Interviewer: The binder covers a patch of strands, loop and helix on the antitoxin HicB. What is that surface like, given these sequences?

Target: MHTYQVDVTRDGKWWMITVPELNGYIGADGAINLSTVTQARRISEVPSQAKDFICTVTDMAPSEVDLHITIYVDDIDVTDRANKLAAERQTAERHAAAAAAEAKSLARELAARGVPVRDVGEVLGVSFQRAQQLISA

Starting minibinder, 65 residues: MDEERVIRELLAAKDAEEAKEAYRRIVREYGGELSEELIVAMHRVMMEKGVKNSDFHRILRKYRR

Designer: The target's strands present acidic Asp11, hydrophobic Trp14 and Met16, and polar Thr38 and Gln39. Nearby are a loop containing Leu34 and Ser35 and a helix bearing Phe53 and Thr56. The binder faces them with its third and fourth helices and its tail. Every structure and outcome here is computed, so each verdict rests on prediction and not on an assay.

Interviewer: With the starting design as the incumbent, how do Glu36→Leu and Arg44→Ala in the binder's third helix fare?

Designer: Predicted affinity decreases sharply, and no reliable pose emerges. Glu36 only grazes the target, but Arg44 forms a salt bridge with target Asp11, lies against Trp14 and hydrogen-bonds to Gln39. Alanine has neither the charge nor the reach for that, making it the likelier cause, though the mutations come together.

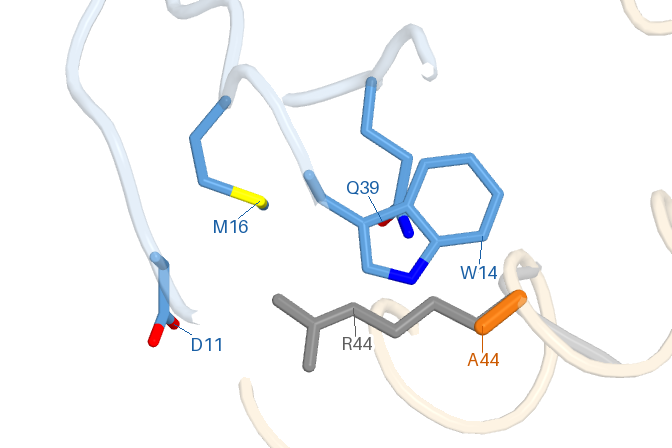
Arg44→Ala near target Asp11, Trp14, Met16 and Gln39, with the old side chain gray, the new one orange and target residues blue. Only one of the repeated predictions is pictured each time, with dashes for its possible hydrogen bonds; the text counts only contacts that most of the models share.

Interviewer: What about His43→Phe with Glu48→Ser, in the same helix?

Designer: The pair underperforms in silico, and its placement is uncertain. His43 rests on target Thr38 and hydrogen-bonds to Gln39, a bond that phenylalanine's side chain cannot make. Glu48 merely brushes target Trp14, so I suspect the histidine's loss matters more.

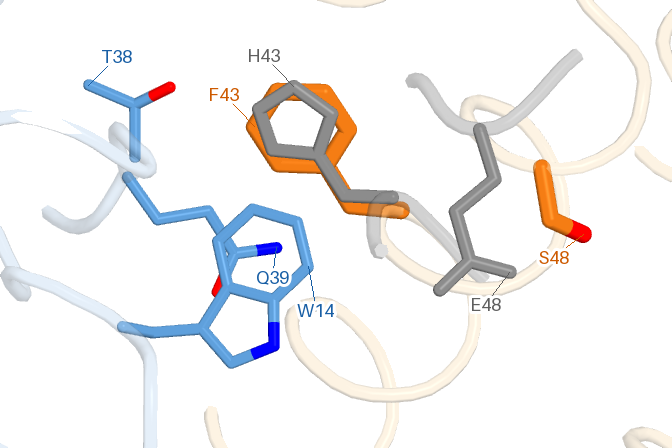
His43→Phe and Glu48→Ser with target Trp14, Thr38 and Gln39.

Interviewer: And Ser54→Ile in the fourth helix, with Arg64→Phe in the tail?

Designer: The predicted effect is strongly negative, with no dependable pose. Ser54 has only marginal contact with target Thr56, as does Arg64 with target Leu34. Both replacements are hydrophobic, but such faint contacts don't explain the size of the drop.

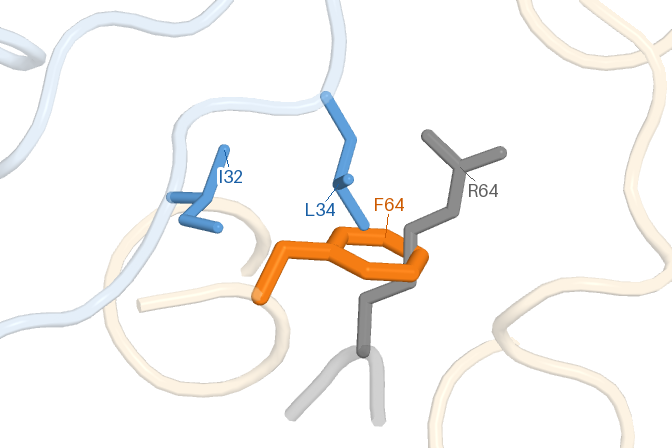
Arg64→Phe, laid onto the earlier design's pose, with target Ile32 and Leu34.

Interviewer: Suppose the binder takes Arg44→Gln and, in its fourth helix, His57→Asn.

Designer: Predicted binding is greatly reduced, and the model cannot place the binder with confidence. Glutamine can hydrogen-bond but has no charge to pair with target Asp11. Asparagine lacks the ring that His57 sets against target Thr38 and Phe53. Either loss could be responsible.

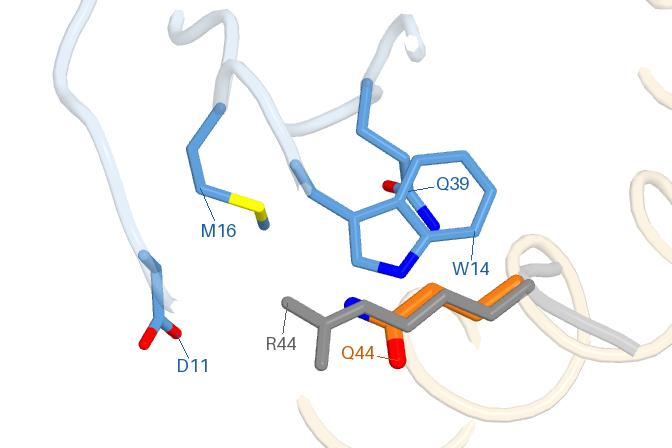
Arg44→Gln with target Asp11, Trp14, Met16 and Gln39.

Interviewer: How does His57→Ser with Arg64→His compare?

Designer: It is computed to be unfavorable, again without a trustworthy pose. Serine is probably too small to reproduce His57's hydrogen bond to target Thr38 and its packing on Phe53. Arg64 has little contact to lose, though its share can't be separated.

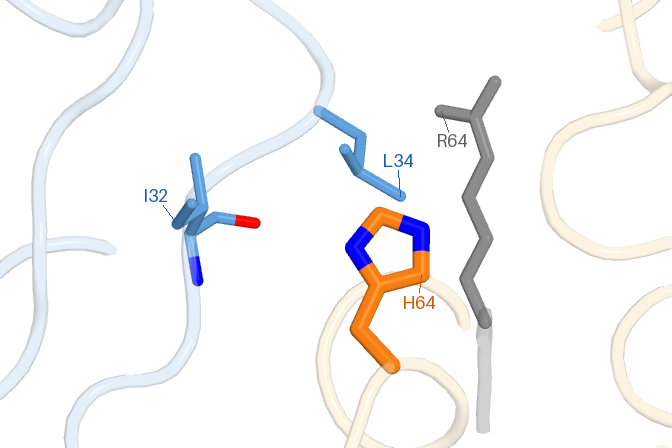
Arg64→His, laid onto the earlier design's pose, with target Ile32 and Leu34.

Interviewer: What does His57→Phe do alone?

Designer: Predicted affinity increases, and this candidate becomes the incumbent. Phe57 gives up the hydrogen bond to target Thr38 but still packs against Thr38 and Phe53, and adds Ser35. Binder Arg61 also loses a salt bridge to target Asp59 and gains a hydrogen bond to the backbone of Val57. I infer that filling this spot with a ring matters more than the histidine's hydrogen bond.

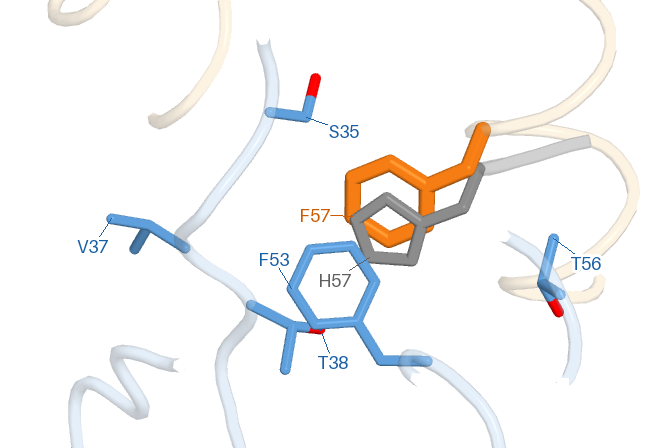
His57→Phe with target Ser35, Val37, Thr38, Phe53 and Thr56.

Interviewer: On that background, what about Met47→Glu in the third helix and Arg61→Phe in the tail?

Designer: The candidate underperforms badly in silico and has no reliable pose. Met47 lies against target Trp14 and Gln39, where a carboxylate is probably a poor substitute for a greasy side chain. Phenylalanine also cannot supply Arg61's hydrogen bond to the backbone of target Val57. Both mutations may contribute.

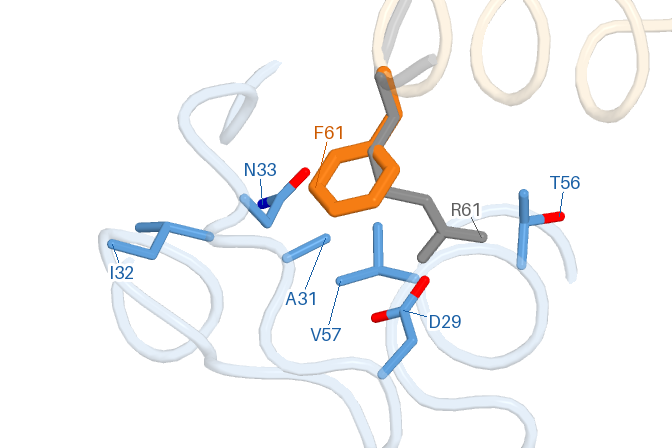
Arg61→Phe, laid onto the earlier design's pose, with target Asp29, Ala31, Ile32, Asn33, Thr56 and Val57.

Interviewer: And Met46→Leu in the third helix, with Arg65→Glu at the binder's tip?

Designer: Predicted binding is improved, so both join the incumbent. Position 46 has no lasting target contact before or after. Arg65 skims target Ala31, whereas Glu65 makes no persistent contact, and binder Arg61 loses its bond to the target's Val57 backbone. The contacts don't account for the gain.

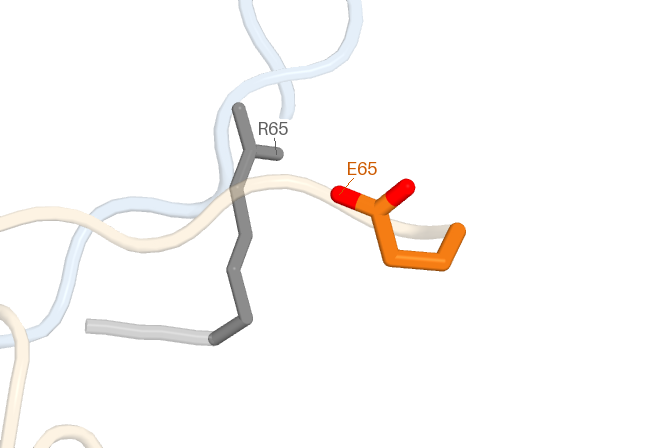
Arg65→Glu, with the old binder laid onto the new pose and no target residue close enough to draw.

Interviewer: What happens with Glu36→Arg and Phe57→His, which restores the starting histidine?

Designer: The predicted effect is positive, and this is the new incumbent. Arg36 keeps the glutamate's packing on target Val37 and adds a hydrogen bond to Thr18, plausibly through its longer reach. His57 regains its bond to target Thr38 and stays against Phe53, but lacks the phenylalanine's contact with Thr56. Since histidine alone ranks below phenylalanine on the starting background, Arg36 may drive the gain, but nothing isolates it.

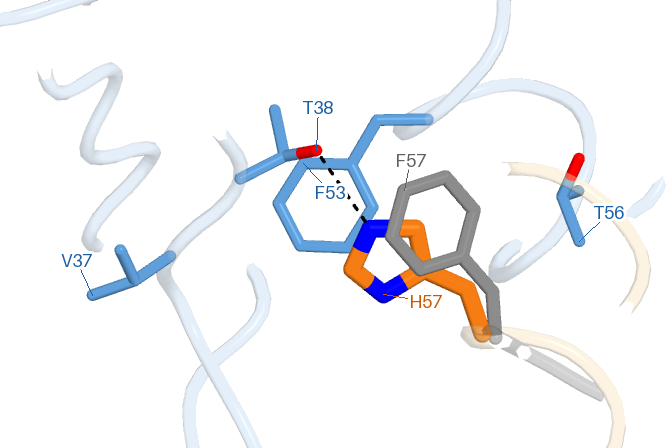
Phe57→His with target Val37, Thr38, Phe53 and Thr56.

Interviewer: How about Arg44→Lys, with Leu60→Asn in the tail?

Designer: Predicted affinity decreases. Lysine keeps the salt bridge to target Asp11 and the packing on Trp14 and Gln39, and adds Met16, but it loses the hydrogen bond to Gln39. Asn60 retains its backbone bond and packing with target Leu34 but leaves Ser35. Elsewhere, binder Val40 loses its backbone bond to target Gln39, and Arg36 its bond to Thr18, while binder Asn53 gains new ones. Charge alone may not be enough at position 44, although the leucine's removal could also be to blame.

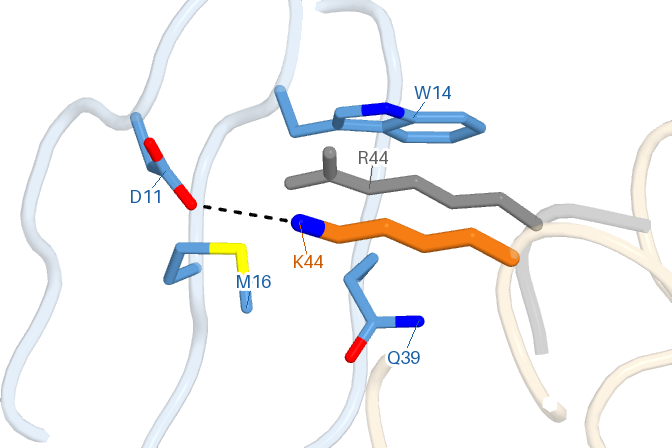
Arg44→Lys with target Asp11, Trp14, Met16 and Gln39.

Interviewer: And Arg36→Glu together with His43→Gln?

Designer: That is computed to be unfavorable. Glu36 still touches target Val37, but the hydrogen bond to Thr18 is gone. Gln43 bonds to target Gln39 in place of the histidine's packing on Thr38. The result fits a preference for arginine at 36, histidine at 43, or both.

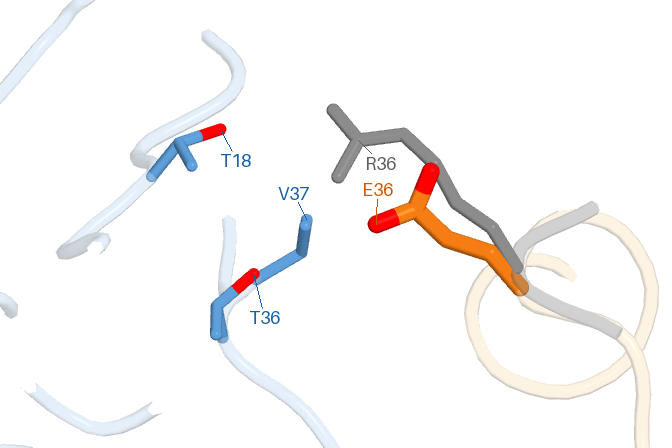
Arg36→Glu with target Thr18, Thr36 and Val37.

Interviewer: What do Leu60→Gln and Tyr63→Phe do in the tail?

Designer: Predicted binding is reduced. Gln60 preserves the backbone hydrogen bond with target Leu34 but loses the leucine's packing on Leu34 and Ser35. Phe63 still lies against target Asp29 and Ala31, and adds Gly30, but without a hydroxyl it cannot hydrogen-bond to Asp29. Either the hydrophobic contact or that bond could be what is missed.

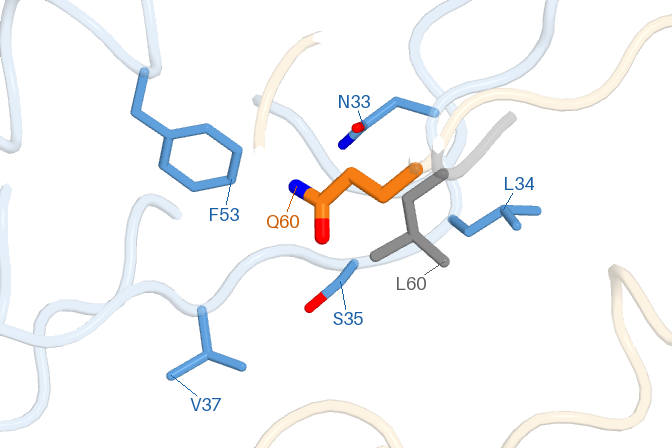
Leu60→Gln with target Asn33, Leu34, Ser35, Val37 and Phe53.

Interviewer: What about Tyr23→Leu and Tyr30→His, in the binder's second helix?

Designer: The candidate outperforms the incumbent in silico and replaces it. Neither position holds a steady target contact, before or after. Binder Val40 stops packing on target Gln39, and Leu60 on Ser35, so the contacts offer no explanation. An effect on the binder's own fold is possible, but that is a guess.

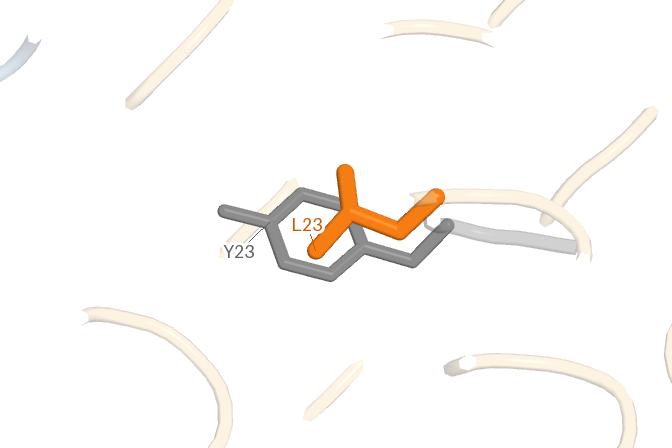
Tyr23→Leu, with no target residue close enough to draw.

Interviewer: And Gly31→Pro, in the loop after that helix, with Arg61→His?

Designer: Predicted affinity decreases steeply, and the pose shifts. In the incumbent, Arg61 forms a salt bridge with target Asp29 and packs on Ala31. His61 instead bonds to target Asn33 and lies against Ser35, Phe53 and Val57, while binder Leu60 loses its backbone bond with target Leu34. Pro31 loses the glycine's faint touch on that leucine. The missing salt bridge could dislodge the tail, or proline could distort the binder's loop.

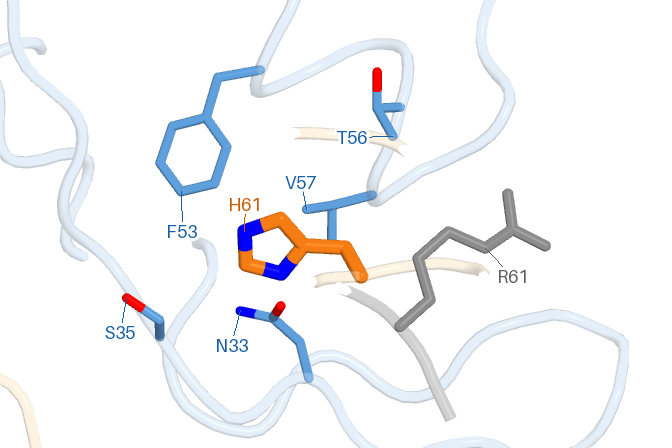
Arg61→His, with the old binder laid onto the new pose, and target Asn33, Ser35, Phe53, Thr56 and Val57.

Interviewer: How does Leu34→Arg, in that same binder loop, fare alone?

Designer: It is computed to be highly unfavorable. The binder's Leu34 only grazes the target's Leu34, and arginine makes no steady contact. Yet binder Leu60 loses both its backbone bond and its packing with target Leu34, and Tyr63 its packing on target Asp29. I infer that the binder's leucine supports the interface indirectly, in a way a charged side chain cannot.

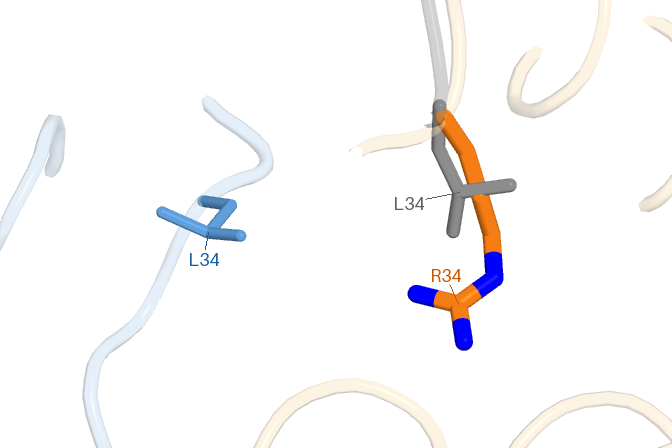
Binder Leu34→Arg with the target's Leu34.

Interviewer: What about Leu60→Glu with Tyr63→Trp?

Designer: The predicted effect is strongly negative, and the binder moves. Glu60 hydrogen-bonds to target Ser35 but loses the backbone bond and packing with Leu34. Trp63 keeps none of the tyrosine's contacts with target Asp29 and Ala31, and binder Arg36 lets go of Thr18 and Val37. A charge beside the target's leucine, a bulkier ring, or both may unseat the tail.

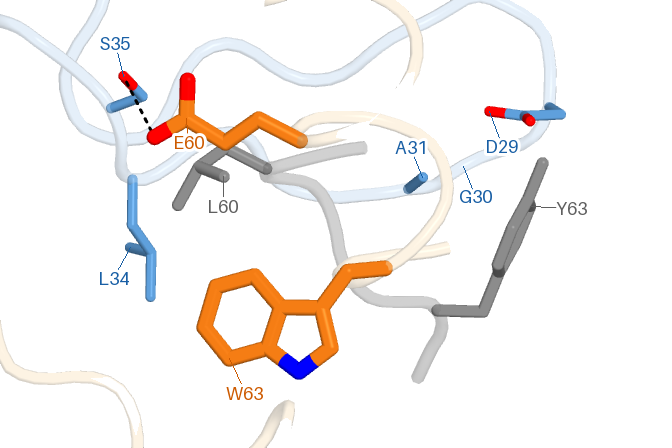
Leu60→Glu and Tyr63→Trp with target Asp29, Gly30, Ala31, Leu34 and Ser35.

Interviewer: Which design comes out best overall?

Designer: The one carrying Tyr23→Leu, Tyr30→His, Glu36→Arg, Met46→Leu and Arg65→Glu, with histidine back at 57. Its predicted binding is greatly improved over the start, and its modelled interface is confident.

Final sequence: MDEERVIRELLAAKDAEEAKEALRRIVREHGGELSRELIVAMHRVLMEKGVKNSDFHRILRKYRE

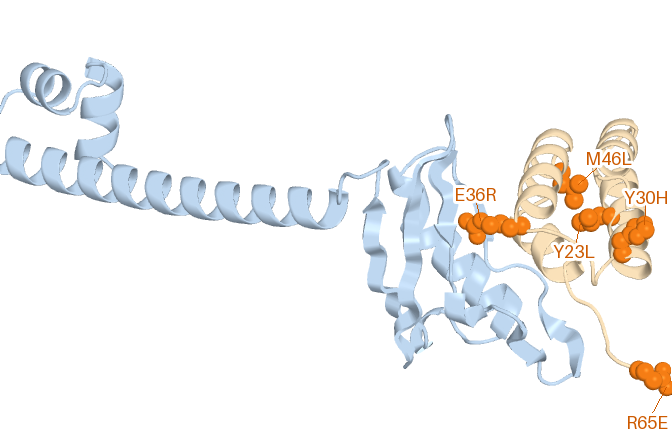
The final complex, with the target pale blue, the binder pale orange and side chains that differ from the start as orange spheres.

Interviewer: So what does this target want from a binder?

Designer: In the binder's third helix, the predictions favor arginine at 44 for target Asp11, Trp14 and Gln39, methionine at 47 against Trp14, histidine at 43 on Thr38, and arginine at 36 reaching Thr18. Binder Val40 adds packing on target Met16 and a backbone bond to Gln39. At 57 they favor a ring, histidine or phenylalanine, against target Thr38 and Phe53.

In the tail, they favor Leu60 against target Leu34, with Arg61 and Tyr63 engaging Asp29. Backbone hydrogen bonds from binder Leu60 and Lys62 to target Leu34 and Ile32 appear to hold that segment in place.

They disfavor replacing Arg44, small polar residues at 57, polar or charged residues at 60, glutamate at 47 and losing Tyr63's hydroxyl, though all of these come from paired mutations. The clearest single warning is arginine at binder position 34, where a leucine that hardly meets the target is still predicted to matter.